Researcher: A loop valine near the C terminus of dTDP-4-dehydrorhamnose 3,5-epimerase offers a nanobody both its side chain and its backbone. Here are the sequences, each numbered sequentially rather than by an antibody scheme.

Target: MKITKTPINELIILEPKIFGDDRGYFIESFQEKWFIENISNTKFIQDNESKSSKGVLRGLHFQIPPFEQAKLVRVIEGEVLDVAVDLRKNSKTYGKHYSVILNSTNKKQFFVPRGFAHGFIVLSNTAIFSYKVDNLYSPSHDSGLAWNDEDLKIDWKINSSLIKLSEKDKIQSKFKDFVTPFS

Starting nanobody: QVQLQESGGGLVQPGGSLRLSCAASGDILEMTVSGWYRQAPGHQRELVAVKYSETVSGYTESVKGRFTISRDNARKMVYLQMNSLKPEDTAVYYCNAKVRYRRGGLIERGKYWGQGTQVTVSS

Folding the sequences together gives this model.
């Protein structure tokens, strides 16, 4: 497992070792003991999977304390741009974001700790997105920030007129009007 | 059909107090993230206070320690207690809330604004 640190400290990129030949490949996509010893004392309790078409954008999402979520995300098929925004009030990188291309070829994983907003956009015709979370979904604690926020200035790599959003993701708060619930 | 209605604004002396109320109407299951914003003449609307959950609230620095946001989800009410009022608190105050509500047997989500209530702190 290769570990790459990002400019935002607790955001970490993982690359599993790929074993294979002409018949296919094998990876150990996740090993809990190794992850806790080397990356974060985070215990993932649920795995989620979605399939989405090109231009679908999901984000920027977080859950309010005490239902914060850390995420370990990867792409099984296709390609996405994955984005995390640092929402920790006392962080030196508060309000900064980091973006990474995740696809089935590079097999990169992105670890996003608690206290970040998260989103992704599908760049391929379809993508199968898989992620682990350390806390359960809570509809009453679900919240977010606008994907197109003028202060965050996230480049989603697709013309904004072609981006497809849920109704929830159209009504998220602006960053300038945001008082973070995270420390 | 979700609507928010503010009340409790008015004229008050510096150092005085007011309590704003925001009533949500419609077939509402839950108010989730709720807040108060204000807009003074010639200024942009700004966040004053946010209620994220029963136990988590946030305040802009200029009101911290003086204002308290609260919510009664059973009654679909959001409140702003404003103490130690200053002339610079003079503005139209707007309630904002994200709600989960029923429409045609489905559960939907929306973000709504009230019409505003005037608060004037005269020196």
């Amino acid at each position: 497992m290769k570990i790459t640190k990002t400019p935002i400290n607790e955001l970490i990129i993982l690359e599993p070792k790929i074993f294979g030949d002409d018949r296919g490949y094998f990876i150990e996509s996740f090993q809990e003991k190794w992850f806790i010893e080397n990356i974060s004392n985070t215990k993932f309790i649920q795995d989620n999977e979605s399939k989405s078409s090109k231009g679908v954008l999901r984000g920027l999402h977080f859950q309010i304390p005490p239902f914060e979520q850390a995420k370990l995300v990867r792409v099984i098929e296709g390609e996405v741009l994955d984005v995390a925004v640092d929402l920790r009030k006392n962080s030196k990188t508060y309000g900064k974001h980091y973006s990474v291309i995740l696809n089935s070829t590079n097999k990169k994983q992105f670890f996003v700790p608690r206290g970040f907003a998260h989103g992704f956009i599908v760049l391929s015709n379809t993508a199968i997105f898989s992620y682990k979370v350390d806390n359960l979904y809570s509809p009453s604690h679900d919240s977010g920030l606008a994907w197109n926020d003028e202060d965050l200035k996230i480049d989603w790599k697709i013309n904004s007129s072609l981006i497809k959003l849920s109704e929830k993701d159209k009504i998220q708060s602006k960053f300038k009007d945001f008082v973070t619930p995270f420390s | 059909q979700v609507q928010l209605q503010e009340s409790g604004g008015g004229l008050v002396q510096p150092g005085g107090s007011l309590r704003l109320s925001c009533a949500a109407s419609g077939d509402i299951l839950e108010m989730t993230v709720s807040g108060w914003y204000r807009q003074a003449p010639g200024h942009q609307r700004e966040l004053v206070a946010v209620k994220y959950s029963e136990t988590v609230s946030g305040y802009t620095e200029s009101v911290k320690g003086r204002f308290t946001i609260s919510r009664d989800n059973a009654r679909k009410m959001v409140y702003l207690q404003m103490n130690s009022l200053k002339p610079e608190d003079t503005a139209v105050y707007y309630c904002n809330a994200k709600v989960r509500y029923r429409r045609g047997g489905l559960i939907e989500r929306g973000k709504y604004w009230g019409q505003g209530t005037q608060v004037t702190v005269s020196s």

Modeller: That is the target's V179, contacted by the binder's L47 and Y52. Every structure and binding effect we discuss is predicted by computation, not measured.

Researcher: What about E30N/V56Y/K111H? The binder's E30 in CDR1 rests on the target's S140, V56 in CDR2 on I64 and P181, and K111 in CDR3 on I171.

Modeller: It is predicted to bind far worse. No reliable bound arrangement emerges, so I cannot single out an edit.

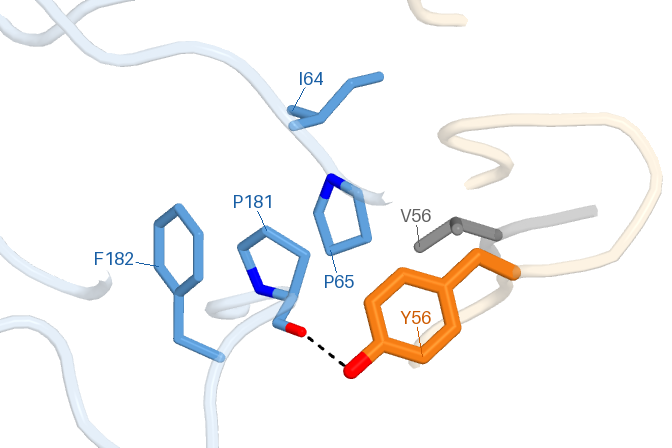
V56Y near the target's I64, P65 and P181, with the old side chain gray, the new one orange and target residues blue. Dashes in these pictures mark polar contacts in a single prediction; only those that persist from model to model count as bonds in the text.

Researcher: And Y52W? In CDR2, Y52 lies against the target's I64, V179 and P181 and hydrogen bonds to the V179 backbone.

Modeller: That is predicted to be neutral, so tyrosine stays. Tryptophan keeps the hydrogen bond, I64 and P181, and trades packing with V179 for F62 and F178. Either ring can donate a hydrogen bond while covering nonpolar surface, which may explain the tie.

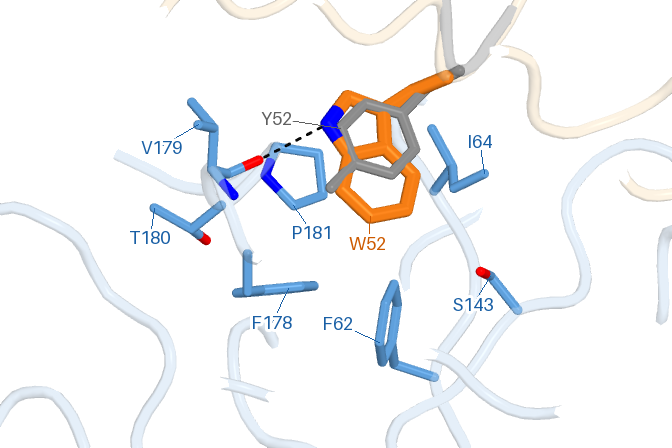
Y52W among the target's F62, I64, F178, V179 and P181.

Researcher: In CDR3, R109 hydrogen bonds to the target's Y137, forms a salt bridge with D142 and lies against the positively charged K168. What does R109W do?

Modeller: It is predicted to strengthen binding and becomes the best design so far. Tryptophan gives up the polar bonds and packs against P139, D142 and K168. Removing the repulsion from K168 and adding a broad ring probably outweighs the lost salt bridge.

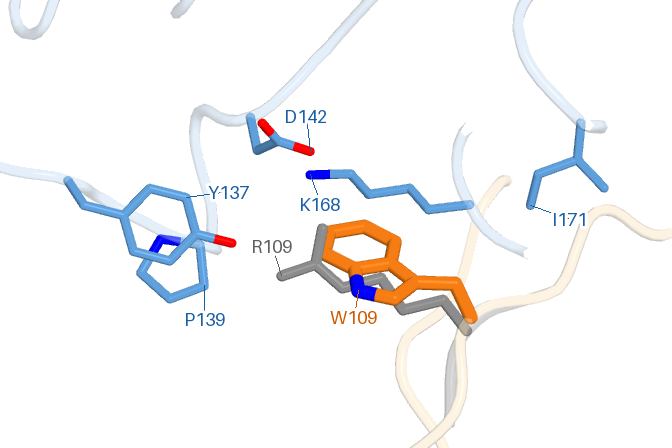
R109W beside the target's Y137, P139, D142 and K168.

Researcher: On that background, how does E30G/Y52I/K111R fare? It alters the residues meeting the target's S140, the patch around V179, and I171.

Modeller: The prediction is strongly deleterious, with no dependable pose. Isoleucine lacks tyrosine's ring and hydroxyl, a plausible cost, but the other edits may contribute.

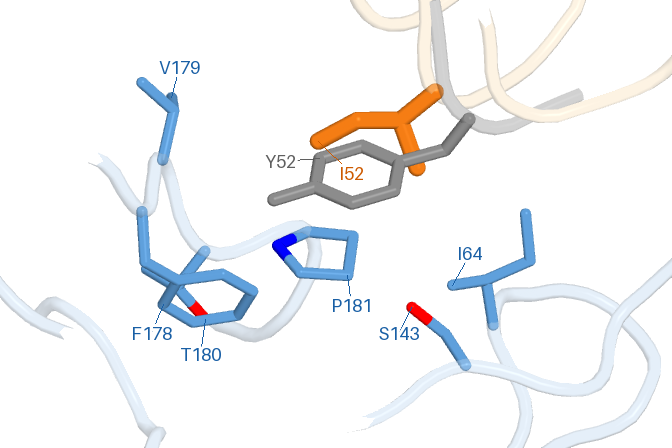
Y52I near the target's I64, V179 and P181.

Researcher: G58 in CDR2 only grazes the target's V179. What about G58L?

Modeller: It is predicted to destabilize the complex severely, and the nanobody finds no convincing placement. There may be no room for leucine, or the backbone may need glycine's flexibility.

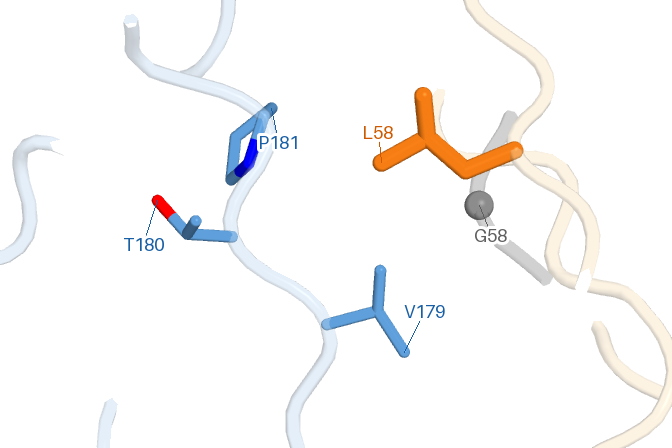
G58L beside the target's V179, T180 and P181.

Researcher: And V33I/G58L/R100K? V33 in CDR1 brushes the target's D142 and S143, G58 skims V179, and R100 in CDR3 leans on P139.

Modeller: This variant is predicted to bind much worse, again without a trustworthy pose. G58L does that alone, so we learn little about its companions.

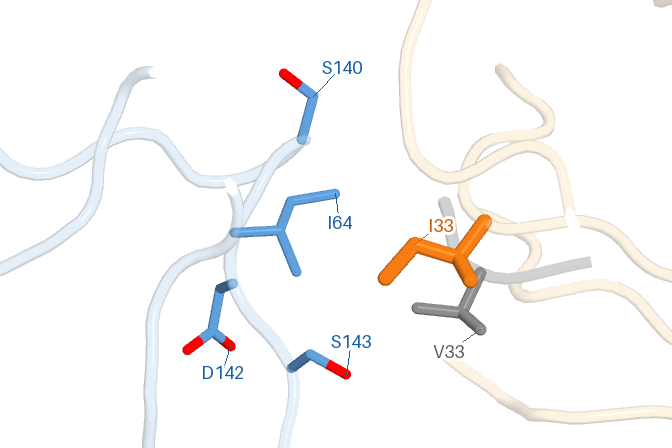
V33I near the target's I64, S140, D142 and S143.

Researcher: What about V56I/R100F, where the valine touches the target's I64 and P181 and the arginine touches P139?

Modeller: The pair is predicted to be beneficial and joins W109 in the best design so far. I56 contacts P65 and P181, while F100 covers P139 and S140. The binder's K98 swaps its hydrogen bond to Q172 for bonds to the backbone of P139 and D142, while E30 loosens from S140 and W109 from D142. Nonpolar side chains plausibly suit these prolines, though the credit cannot be divided.

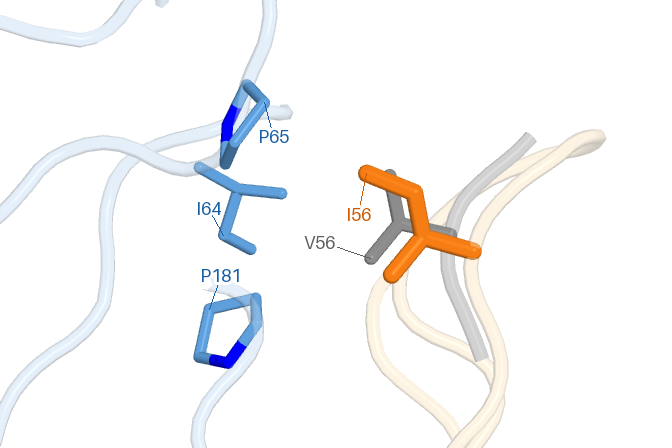
V56I against the target's I64, P65 and P181.

Researcher: With F100 now over the target's P139 and S140, what does F100L do?

Modeller: It is predicted to weaken binding greatly. Leucine holds no lasting contact, and the binder's W109 shifts from K168 to P139. Being hydrophobic is apparently insufficient here; the ring's reach and flat face probably matter.

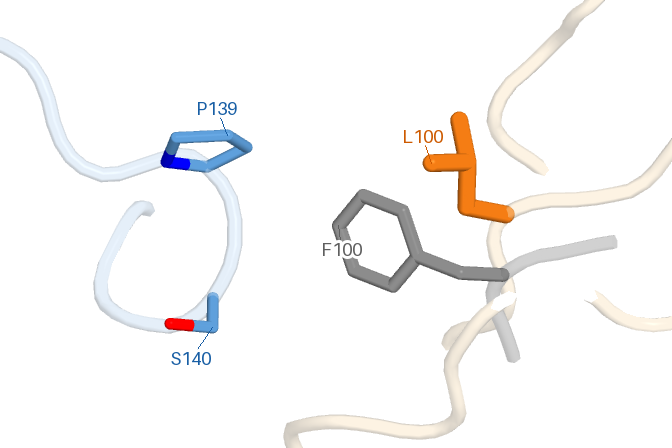
F100L beside the target's P139 and S140.

Researcher: Consider Y52M/Y59V/K98Y. Y52 and K98 both hydrogen bond to target backbone, and Y59 in CDR2 lightly touches V179.

Modeller: Together they are predicted to be highly deleterious, and the pose becomes uncertain. Disturbing the backbone bonds at V179, P139 and D142 could explain it, but no edit is isolated.

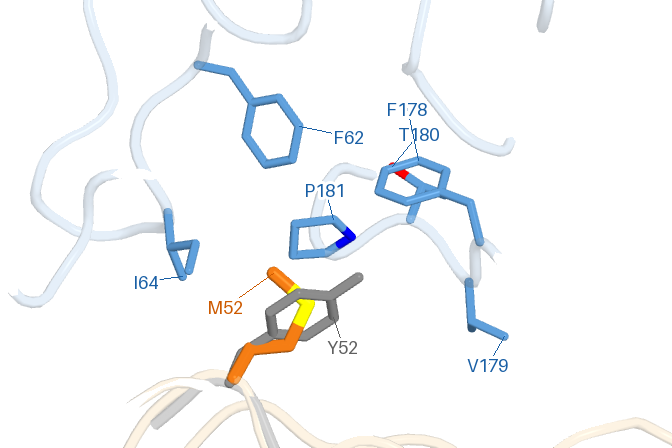
Y52M, with the variant laid onto the earlier design's pose, near the target's I64, V179 and P181.

Researcher: How about E30Y/T32S/S53T? In CDR1, E30 now just brushes the target's S140 and T32 sits against it. S53 in CDR2 has no consistent partner.

Modeller: That is predicted to stabilize the complex, and all three edits enter the best design so far. Y30 packs against S140, S32 keeps its contact there, and T53 faintly reaches I64, P65 and H141. Fuller coverage of this edge may be the reason, though the edits are only seen together.

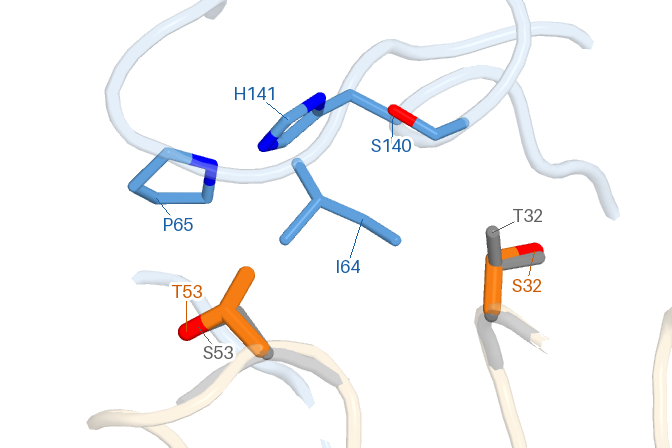
T32S and S53T near the target's I64, P65, S140 and H141.

Researcher: And Y52L alone? The tyrosine currently packs with the target's I64 and P181 and bonds to the V179 backbone.

Modeller: Binding is predicted to weaken sharply, with no credible pose left. Since tryptophan is tolerated earlier, I infer that this position needs a large ring, a hydrogen bond donor, or both.

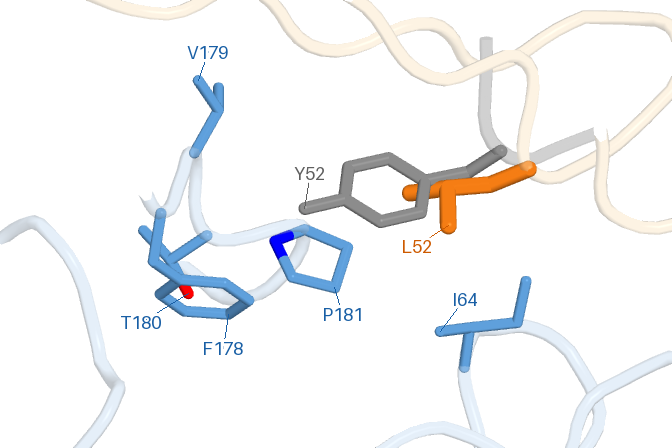
Y52L among the target's I64, F178, V179 and P181.

Researcher: Neither S34 in CDR1 nor R103 in CDR3 stays in contact with the target. What happens with S34T/R103D?

Modeller: The predicted effect is neutral, and the edits are not kept. Both positions remain off the interface. The binder's E108 gains a salt bridge to the target's K168, without an evident net benefit.

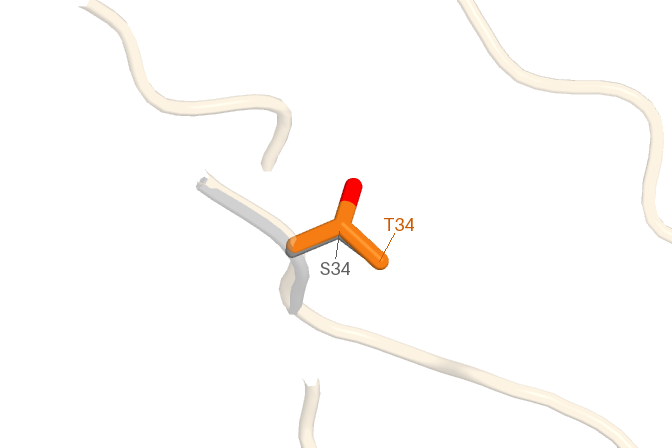
S34T, with no target residue close enough to be drawn.

Researcher: What of K98L/W109S? K98 bonds to the backbone of the target's P139 and D142, and W109 lies along K168.

Modeller: It is predicted to bind far worse. L98 scarcely reaches D142, and S109 loses touch with the target. Elsewhere, the binder's Y37 loses its packing with D177, R45 its backbone hydrogen bond with K176, and K111 its hydrogen bond with Q172. Removing a donor and a ring together seems to loosen the wider interface.

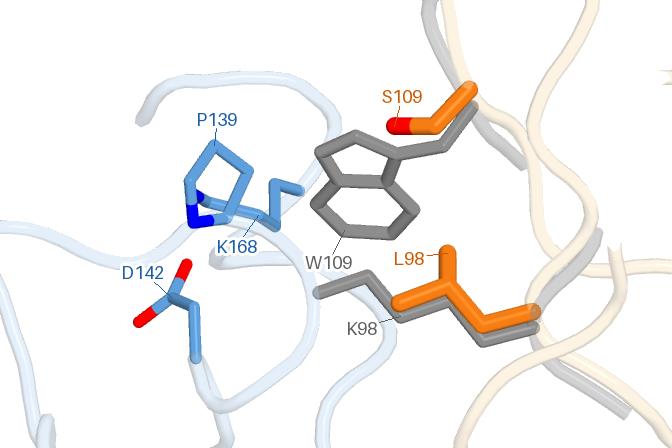
K98L and W109S near the target's P139, D142 and K168.

Researcher: And Y52I/K111R? Y52 meets the target's I64, V179 and P181, while K111 rests on I171 and hydrogen bonds to Q172.

Modeller: The complex is predicted to be greatly destabilized, with no well-supported pose. That resembles Y52L, so losing tyrosine may suffice, although arginine could add to the cost.

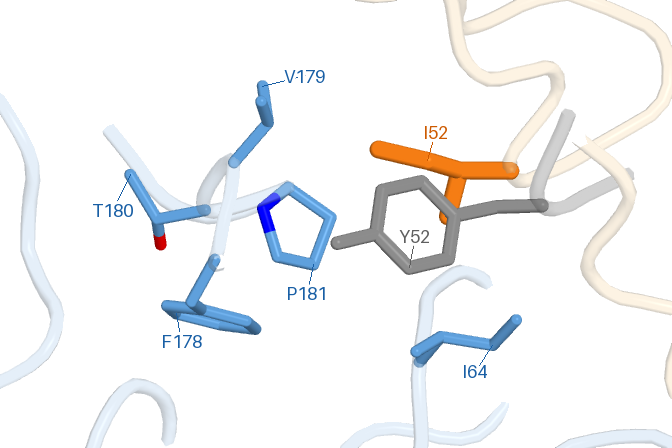
Y52I beside the target's I64, F178, V179 and P181.

Researcher: What about I56V/W109R/K111R? The current residues contact the target's P65 and P181, K168, and I171 and Q172, respectively.

Modeller: That is predicted to be strongly deleterious. V56 retains only P181, R109 hydrogen bonds to Y137 but no longer packs with K168, and R111 has no stable partner. Undoing R109W probably contributes, given its earlier predicted benefit, but contacts are lost at every edited position.

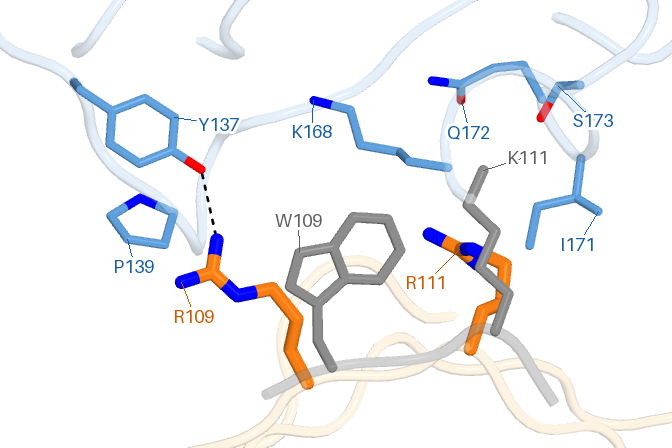
W109R and K111R near the target's Y137, K168, I171 and Q172.

Researcher: How does Y52F/Y59E/F100I fare? Y52 bonds to the target's V179 backbone, Y59 grazes that valine, and F100 covers P139 and S140.

Modeller: It is predicted to bind much worse, and its placement is unresolved. Phenylalanine lacks the hydroxyl, but position 100 also loses its ring and 59 gains a charge, so the hydroxyl's importance remains unproven.

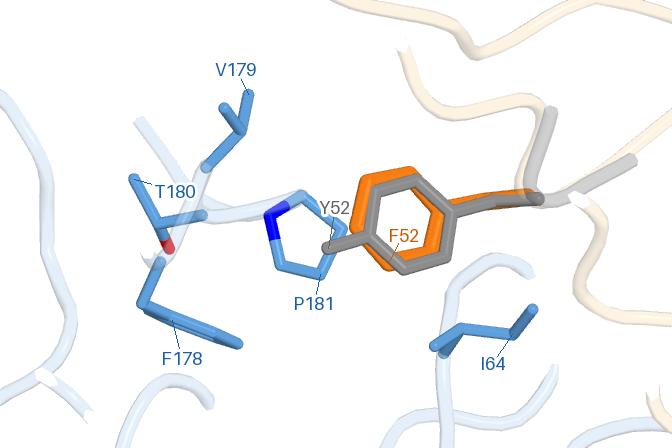
Y52F near the target's I64, V179 and P181.

Researcher: Which design is best overall?

Modeller: The one carrying E30Y/T32S/S53T/V56I/R100F/R109W, which has a confidently modelled interface and is predicted to bind far better than the start.

Final nanobody: QVQLQESGGGLVQPGGSLRLSCAASGDILYMSVSGWYRQAPGHQRELVAVKYTETISGYTESVKGRFTISRDNARKMVYLQMNSLKPEDTAVYYCNAKVFYRRGGLIEWGKYWGQGTQVTVSS

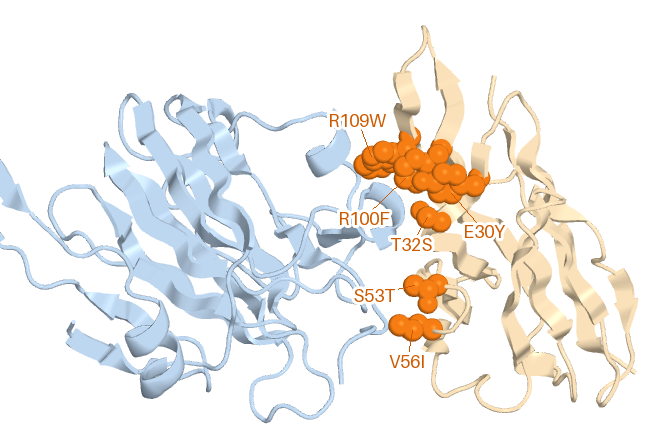
The final complex, with the target pale blue, the binder pale orange and side chains that differ from the start as orange spheres.

Researcher: What does this target want from a binder?

Modeller: The predictions favor aromatic side chains at three binder positions: tyrosine or tryptophan at 52 for the target's I64, P181 and V179 backbone, phenylalanine at 100 over P139 and S140, and tryptophan at 109 against K168. Y30 and S32 at S140, and I56 between P65 and P181, are favored only as parts of combined edits.

The best model also keeps the binder's K98 bonded to the backbone of P139 and D142, and K111 at I171 and Q172, though neither lysine is changed alone. Its framework residues Y37, R45 and L47 hold the target's K176, D177 and V179. The predictions argue against leucine at 52 or 100, bulk at 58, and arginine at 109 beside the target's positive K168.